Target, a Mycobacterium antibiotic biosynthesis monooxygenase: MPVTVILELKLKPESVPAAREVMGRALQVTRAFDGNLRTDVLVDEDDEAHWIIYELWDTVEHDEAYRAFRAGEGKLTELPPLLAAPPVKTRYITSDI

Starting binder, a nanobody: QVQLQESGGGLVQAGGSLRLSCAASGNIISKNSPGWYRQAPGKEREFVAGIKSSGRTVYADSVKGRFTISRDNAKNTVYLQMNSLKPEDTAVYYCAVLKISRGRPPTVRIYWGQGTQVTVSS

In silico complex, binder last:
């Protein structure tokens, strides 16, 4: 069953250009990761330092494997210094409403 | 024991072509997600191309339309066809396989080859 992950990023305003570079490279790997069906970067139109990473995964297990990758060998060491606050990750199932 | 061995690198003029091969031990190509990465001097290793378990291919924007990844499961080999090469493609190219172990939580290992040098002269 597919799941949606919303990853909220609050960047330091001065770090937006660097974050575009870091995330541009990182998300190529994300989009190539097994089970990733879609990954979009949504930028708040009123705050260019406020991003939502929208991810659609084929199953919960695919999301969990990707998170394990990013906690280990795929860790994004360049990203934490660019953030104004810790990332917030929330996972959803799709409703048939 | 996982072993990956790249071959096919070399020196080529801009506009030329090369085909890289990665031979793997065991059945890891058919059972996992193989891919190619590259690292130029002084830069971080970057993703080039990958094959998902579904068979779908994914490419870095800088190589789309010029590079083609493929695999031969019977030979346990993955290939990278590189056309219209540019000096910016100069790098050590690495074959990689992501292996996901079942468990709670799951673990992910990346197995890397030794690398093969590609040099594109202008």
């Amino acid at each position: 069953m597919p799941v949606t992950v919303i990853l909220e990023l609050k960047l330091k305003p001065e770090s937006v250009p660097a974050a575009r570079e870091v995330m541009g490279r990182a998300l190529q790997v994300t989009r190539a990761f097994d089970g990733n069906l879609r990954t979009d970067v949504l930028v708040d139109e009123d705050d260019e330092a406020h991003w939502i990473i929208y991810e659609l995964w084929d199953t919960v297990e695919h999301d969990e494997a990707y998170r394990a990758f990013r906690a280990g060998e795929g860790k994004l060491t360049e990203l934490p210094p660019l953030l104004a606050a810790p990332p917030v990750k929330t996972r959803y199932i799709t409703s048939d409403i | 024991q996982v072993q990956l061995q790249e071959s096919g690198g070399g020196l080529v003029q801009a506009g030329g072509s090369l085909r890289l091969s990665c031979a793997a031990s065991g059945n890891i190509i058919s059972k996992n997600s193989p891919g190619w990465y590259r690292q130029a001097p002084g830069k971080e290793r970057e993703f080039v191309a990958g094959i998902k378990s579904s068979g779908r291919t994914v490419y870095a924007d800088s190589v789309k339309g010029r590079f083609t990844i493929s695999r031969d499961n019977a030979k346990n080999t993955v290939y990278l066809q590189m056309n219209s090469l540019k000096p910016e493609d100069t790098a050590v190219y690495y074959c990689a396989v992501l292996k996901i172990s079942r468990g709670r939580p799951p673990t992910v290992r990346i197995y890397w080859g030794q690398g093969t040098q590609v040099t594109v002269s202008s």

The site spans two helical stretches of the target and nearby loops. One side presents Gln28, Val29, Arg31 and Ala32, followed by loop residues Phe33, Asp34 and Asn36. The other presents Glu61, His62, Glu64, Ala65, Ala68 and Phe69, followed by Glu73 and Glu78. It thus offers a nonpolar patch with many acidic neighbors.

All structures and effects are computed predictions, and none has been confirmed by experiment. Residues are numbered sequentially along each chain, not by an antibody scheme. Every swap is in the binder, and each design is built on and compared with the template, the best design up to that point.

Introducing the CDR3 swap valine 108 to leucine gives a large decline in predicted binding. Val108 rests against target Ala65 and Phe69, whereas the leucine variant cannot be placed reliably on the target. Both side chains are nonpolar, which suggests that the longer one fits this spot poorly. The template is unchanged.

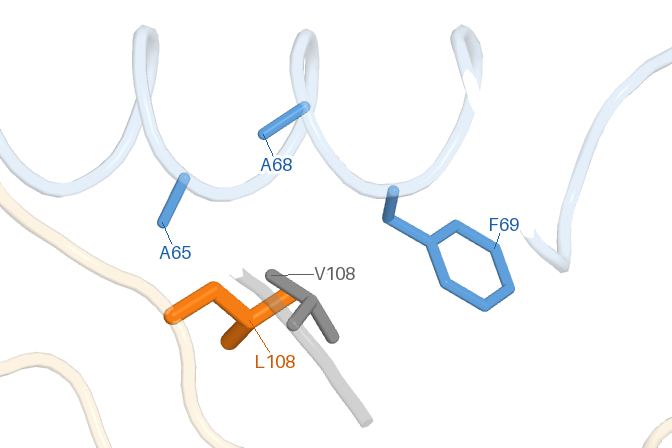
Valine 108 to leucine beside target Ala65, Ala68 and Phe69, with the old side chain gray, the new one orange and target residues blue. The close-ups each come from a single predicted structure, whose polar contacts are dashed; the text follows the consensus of the predictions, so the two can differ.

In this binder, swapping leucine 98 to methionine and isoleucine 110 to valine boosts predicted binding. Both CDR3 positions keep their partners: residue 98 lies against target Phe33 and Phe69, and residue 110 touches Phe69 and Glu73, with a backbone hydrogen bond to the latter. These unchanged contacts do not explain the gain. Both swaps enter the template.

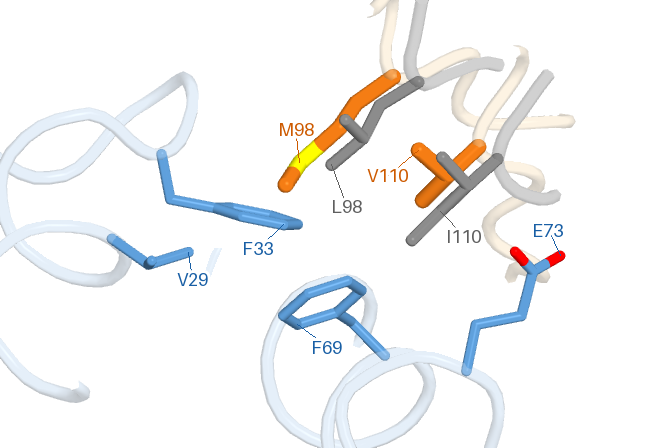
Leucine 98 to methionine and isoleucine 110 to valine, with target Val29, Phe33, Phe69 and Glu73.

In a word, the prediction for arginine 56 to glutamate with methionine 98 to phenylalanine is better. Arg56 in CDR2 only grazes target Asn36 and Leu37, and Glu56 has no lasting contact. Phe98 keeps target Phe33 and Phe69 and also reaches Val29. An aromatic ring plausibly fills this nonpolar patch more fully, although neither swap is tested alone. Both are carried forward.

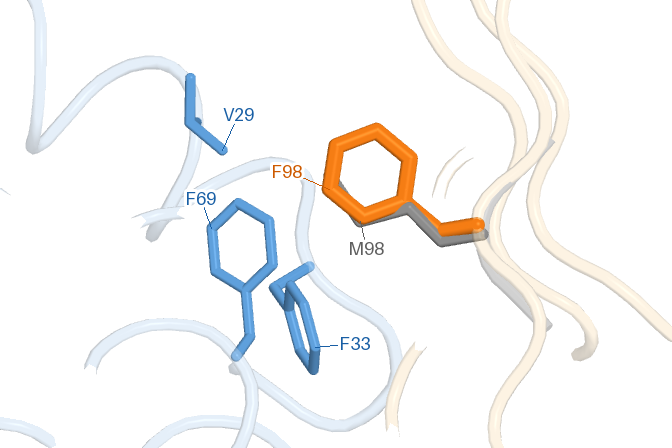
Methionine 98 to phenylalanine among target Val29, Phe33 and Phe69.

Swapping serine 33 to histidine, lysine 52 to aspartate and phenylalanine 98 to tyrosine brings a steep fall in predicted binding. No dependable complex emerges. In the template, Lys52 in CDR2 hydrogen bonds to the backbone of target Arg31 and Asn36, which aspartate cannot do as a donor. Histidine also adds bulk near target Ala32, and tyrosine brings a hydroxyl to the nonpolar patch, so any of the three could be responsible. None is kept.

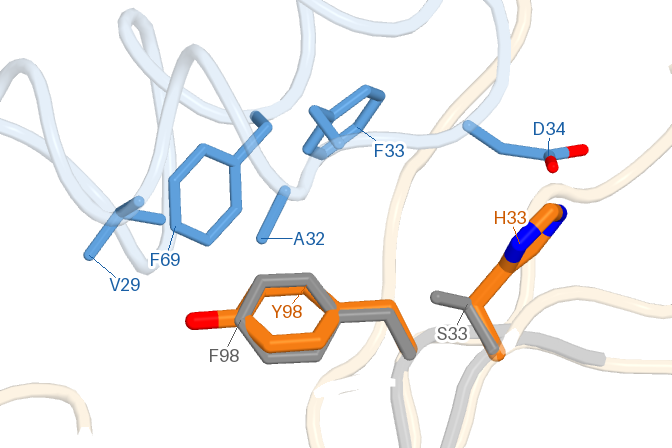
Phenylalanine 98 to tyrosine and serine 33 to histidine, laid onto the template's pose, with target Val29, Ala32, Phe33, Asp34 and Phe69.

The pairing of lysine 52 to histidine with isoleucine 100 to aspartate sharply reduces predicted binding. Again the model finds no convincing placement. Histidine probably lacks the reach for lysine's hydrogen bonds, while Asp100 puts a charge where isoleucine lies against target Phe33 and Ala65. The template stands.

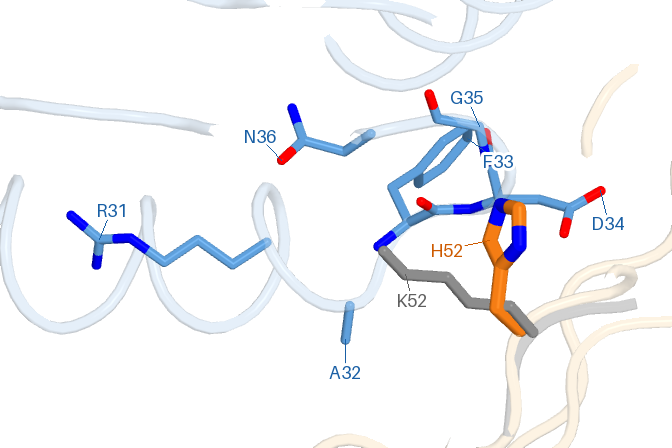
Lysine 52 to histidine, laid onto the template's pose, beside target Arg31 through Asn36.

The verdict on serine 53 to alanine with valine 58 to isoleucine, both in CDR2, is worse predicted binding. Ala53 retains the backbone hydrogen bond to target Asp34 but loses the one made by the serine hydroxyl. Ile58 adds target Arg31 to its contact with Ala32. The lost hydrogen bond may outweigh the added packing, and both swaps are dropped.

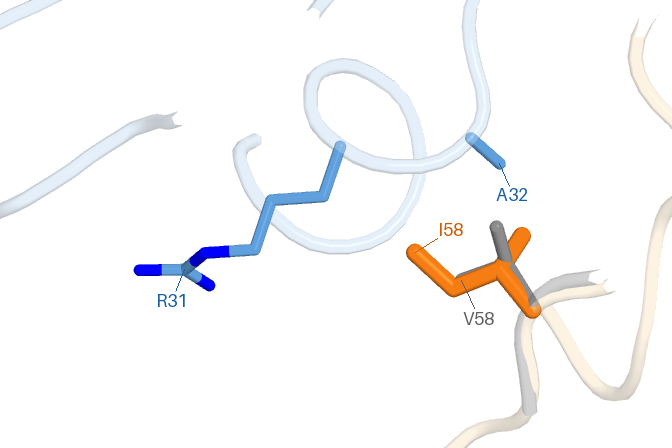
Valine 58 to isoleucine against target Arg31 and Ala32.

Introducing serine 33 to alanine, arginine 102 to leucine and glycine 103 to arginine improves predicted binding. Arg102 has no stable partner, but Leu102 settles against target Glu61 and His62, likely extending the buried surface. Ala33 only brushes the target, and Arg103 makes no steady contact. Elsewhere, binder Arg104 gains a salt bridge to target Glu64, Val58 reaches target Arg31 and Ile100 reaches target Asp34, while Val108 leaves target Ala65. Credit cannot be divided among the swaps, and all three join the template.

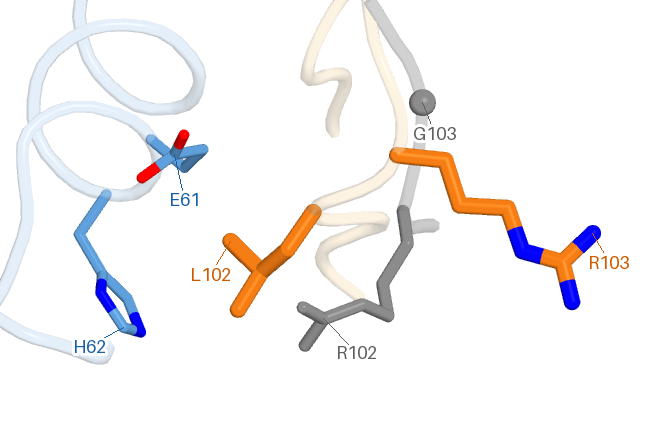
Arginine 102 to leucine and glycine 103 to arginine near target Glu61 and His62, with the old binder laid onto the new pose.

In this binder, proline 34 to serine raises predicted binding. Neither residue holds a contact with the target, yet binder Ala33 gains a backbone hydrogen bond to target Asp34, framework Phe47 gains target Val29, and Val58 gains target Gln28. Removing proline's ring may let the end of CDR1 relax and the binder seat more closely. The swap is retained.

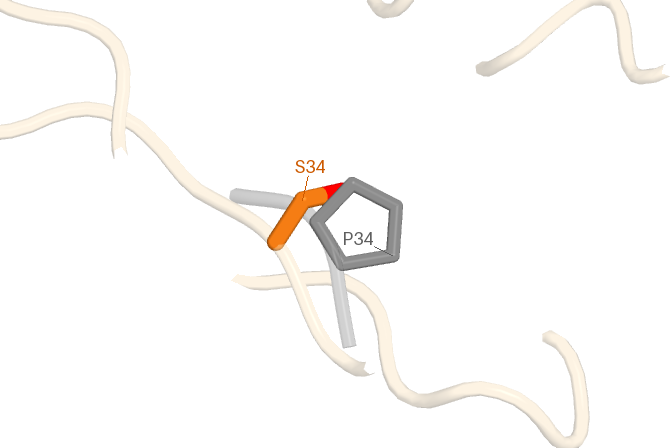
Proline 34 to serine, with no target residue close enough to be drawn.

Taken together, lysine 31 to proline, serine 53 to aspartate, tyrosine 59 to arginine and valine 108 to tyrosine are predicted to be much worse. Binder positions 31 and 59 keep their contacts. Asp53 loses the side-chain hydrogen bond to target Asp34 and sets a like charge beside it. Tyr108 trades target Phe33 for Ala68, keeps Phe69 and hydrogen bonds to the backbone of Glu73. Charge repulsion and excess bulk at 108 are both plausible causes. The template is unchanged.

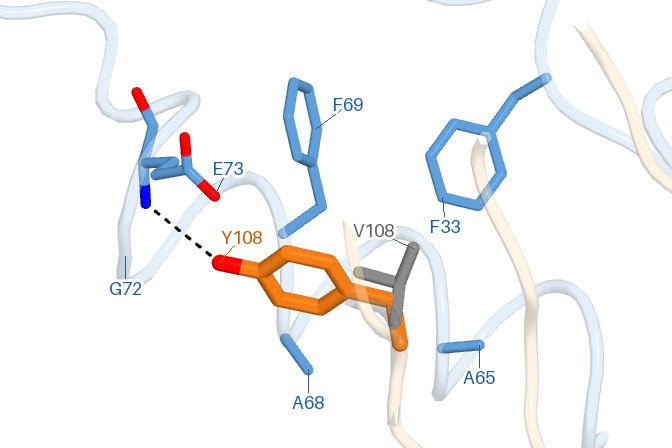
Valine 108 to tyrosine, with target Phe33, Ala65, Ala68, Phe69, Gly72 and Glu73.

Swapping alanine 33 to leucine and serine 53 to glycine produces a large drop in predicted binding. Leu33 presses against target Ala32 and Phe33 but gives up its backbone hydrogen bond to Asp34, and Gly53 has no hydroxyl to offer that aspartate. Binder Lys52 picks up contacts, but Val58 and Tyr59 lose target Gln28 and Phe47 loses target Val29, suggesting a shifted binder. Neither swap is kept.

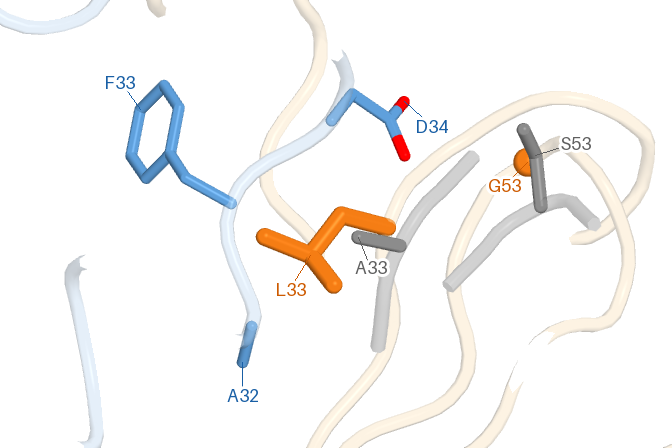
Alanine 33 to leucine and serine 53 to glycine beside target Ala32, Phe33 and Asp34.

Combining phenylalanine 98 to arginine with leucine 102 to isoleucine greatly weakens predicted binding. Arg98 hydrogen bonds to the backbone of target Ala32 and still touches Phe33, but loses Phe69. Ile102 keeps target Glu61 and loses His62. Burying a charge in the aromatic patch probably costs more than the new hydrogen bond returns. The template stays.

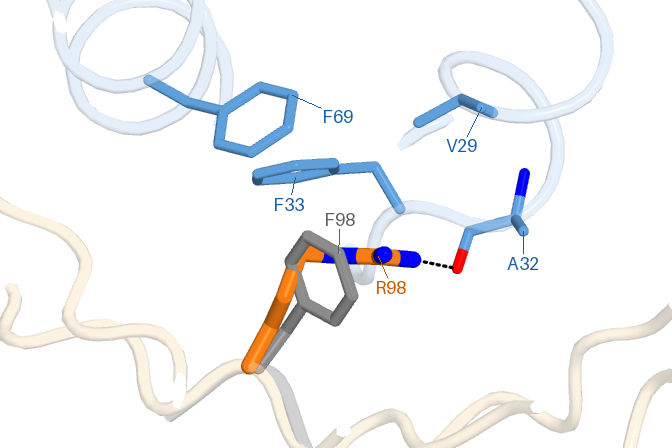
Phenylalanine 98 to arginine among target Val29, Ala32, Phe33 and Phe69.

For alanine 33 to lysine, arginine 104 to lysine and valine 110 to arginine, the prediction is far worse. No reliable binding mode is found. In the template, Ala33 sits at target Asp34, Arg104 forms salt bridges with target Glu61 and Glu64, and Val110 contacts target Phe69 and Glu73. Positive charge would seem to suit these acids, but long side chains may not fit at 33 or 110. All three are discarded.

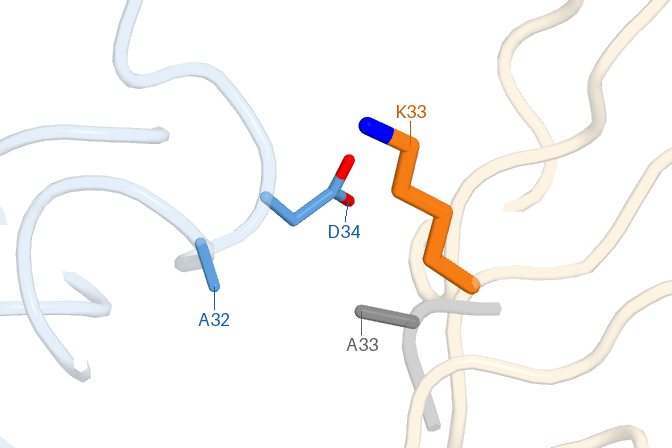
Alanine 33 to lysine near target Ala32 and Asp34.

Introducing arginine 104 to histidine and valine 110 to threonine gives a decline in predicted binding. His104 makes neither salt bridge. Thr110 hydrogen bonds to target Glu73 but no longer rests on Phe69, and framework Trp112 loses its own bond to Glu73. Lost charge pairing and lost nonpolar contact could each contribute. The template is unchanged.

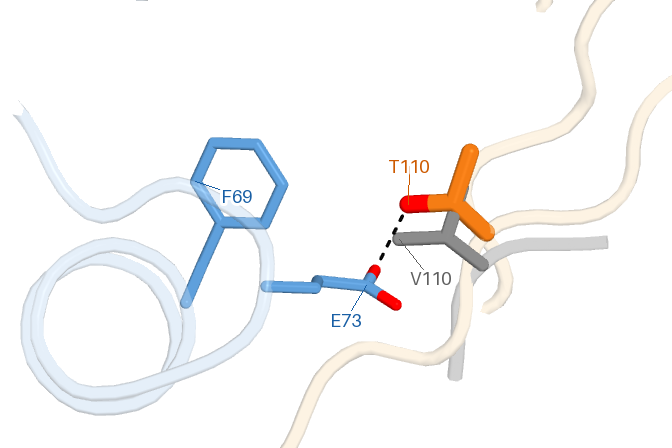
Valine 110 to threonine beside target Phe69 and Glu73.

In this binder, swapping tyrosine 59 to glutamate, isoleucine 100 to valine, arginine 104 to glutamate and proline 106 to asparagine strongly reduces predicted binding. Glu59 loses the backbone hydrogen bond to target Gln28, and the shorter Val100 leaves target Phe33 and only skims Asp34 and Ala65. Glu104 forfeits the salt bridges and brings negative charge toward an acidic helix. Asn106 keeps proline's contacts and adds a hydrogen bond to target Glu64, apparently too little to compensate. None is adopted.

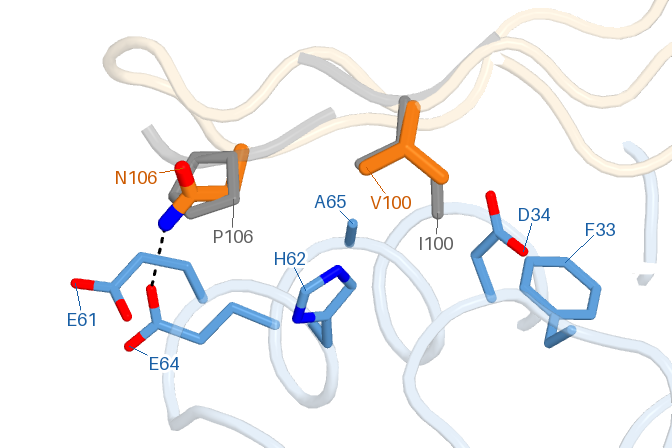
Proline 106 to asparagine and isoleucine 100 to valine, with target Phe33, Asp34, Glu61, His62, Glu64 and Ala65.

In brief, glycine 50 to methionine with serine 53 to aspartate is predicted to be much worse. The complex cannot be modelled with confidence. Gly50 in CDR2 just touches target Ala32, so methionine may have no room, and Asp53 would again face target Asp34. The template stands.

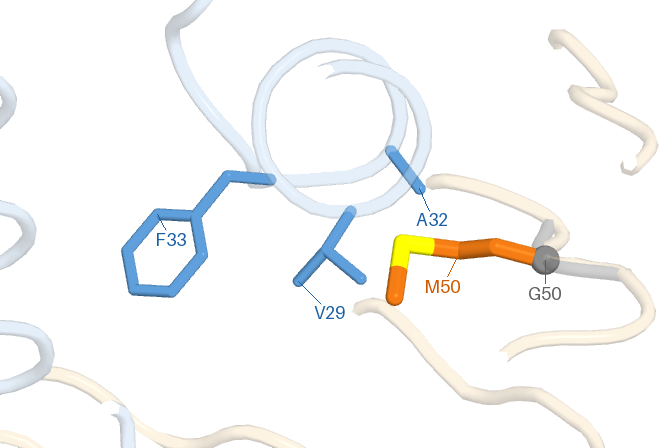
Glycine 50 to methionine, laid onto the template's pose, near target Val29, Ala32 and Phe33.

Swapping lysine 52 to leucine, phenylalanine 98 to valine and threonine 107 to valine leads to a large loss of predicted binding. Leu52 still lies on target Ala32 but cannot make lysine's hydrogen bonds. Val98 touches target Phe33 yet falls short of Phe69, and residue 107 loses its faint contact. The binder also loses contacts with target Gln28 and the salt bridge to target Glu64, consistent with a looser fit overall. These swaps are set aside.

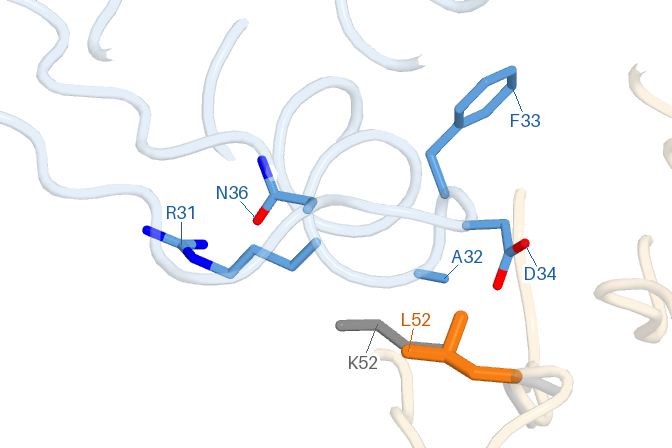
Lysine 52 to leucine beside target Arg31, Ala32, Phe33, Asp34 and Asn36.

The combination of serine 54 to asparagine, isoleucine 100 to leucine, serine 101 to asparagine and threonine 107 to serine boosts predicted binding. Leu100 keeps target Phe33 and Ala65 while releasing Asp34. Neither asparagine has a lasting partner, and Ser107, like threonine, only grazes target Ala65 and Ala68. The contacts offer no clear reason for the gain. All four enter the template.

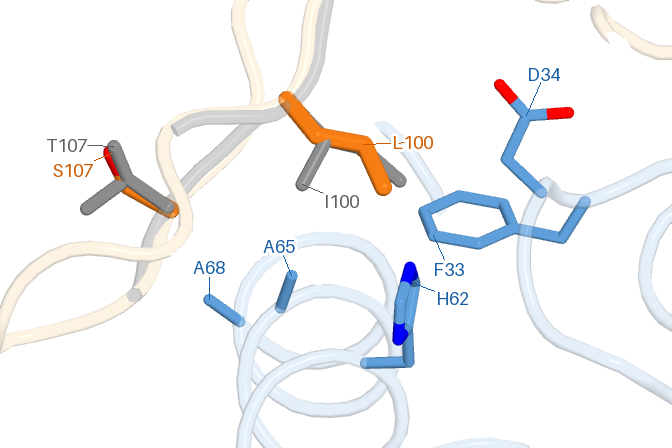
Isoleucine 100 to leucine and threonine 107 to serine, with target Phe33, Asp34, His62, Ala65 and Ala68.

This design is the best overall, with a confidently modelled interface and far better predicted binding than the starting nanobody.

Final sequence: QVQLQESGGGLVQAGGSLRLSCAASGNIISKNASGWYRQAPGKEREFVAGIKSNGETVYADSVKGRFTISRDNAKNTVYLQMNSLKPEDTAVYYCAVFKLNLRRPPSVRVYWGQGTQVTVSS

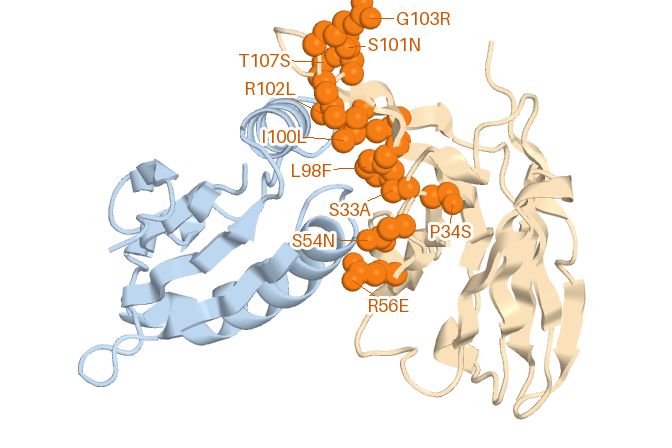
The whole final complex, with the target pale blue, the binder pale orange and side chains that differ from the start as orange spheres.

The predictions favor nonpolar CDR3 side chains over target Phe33, Ala65 and Phe69: phenylalanine at binder position 98, leucine at 100, and compact valines at 108 and 110. Leu102 and Pro106 extend this contact along the target's Glu61 helix, while Phe47 and Val58 cover the helix around target Gln28 and Ala32. At the polar rim, they favor Lys52 for the backbone of target Arg31 and Asn36, Ser53 for target Asp34, and a small residue at binder position 33 followed by serine rather than proline. Arg104 near the target's glutamates also appears worth keeping, although its salt bridges are not a feature of the final model.

The predictions disfavor added bulk at binder positions 33, 50 and 108, charged or undersized residues at 98 and 100, acids at 53 and 104, and hydrogen bonds gained at the expense of nonpolar packing. Only the swaps at 34 and 108 are tested singly, so the other preferences are inferences from combined changes.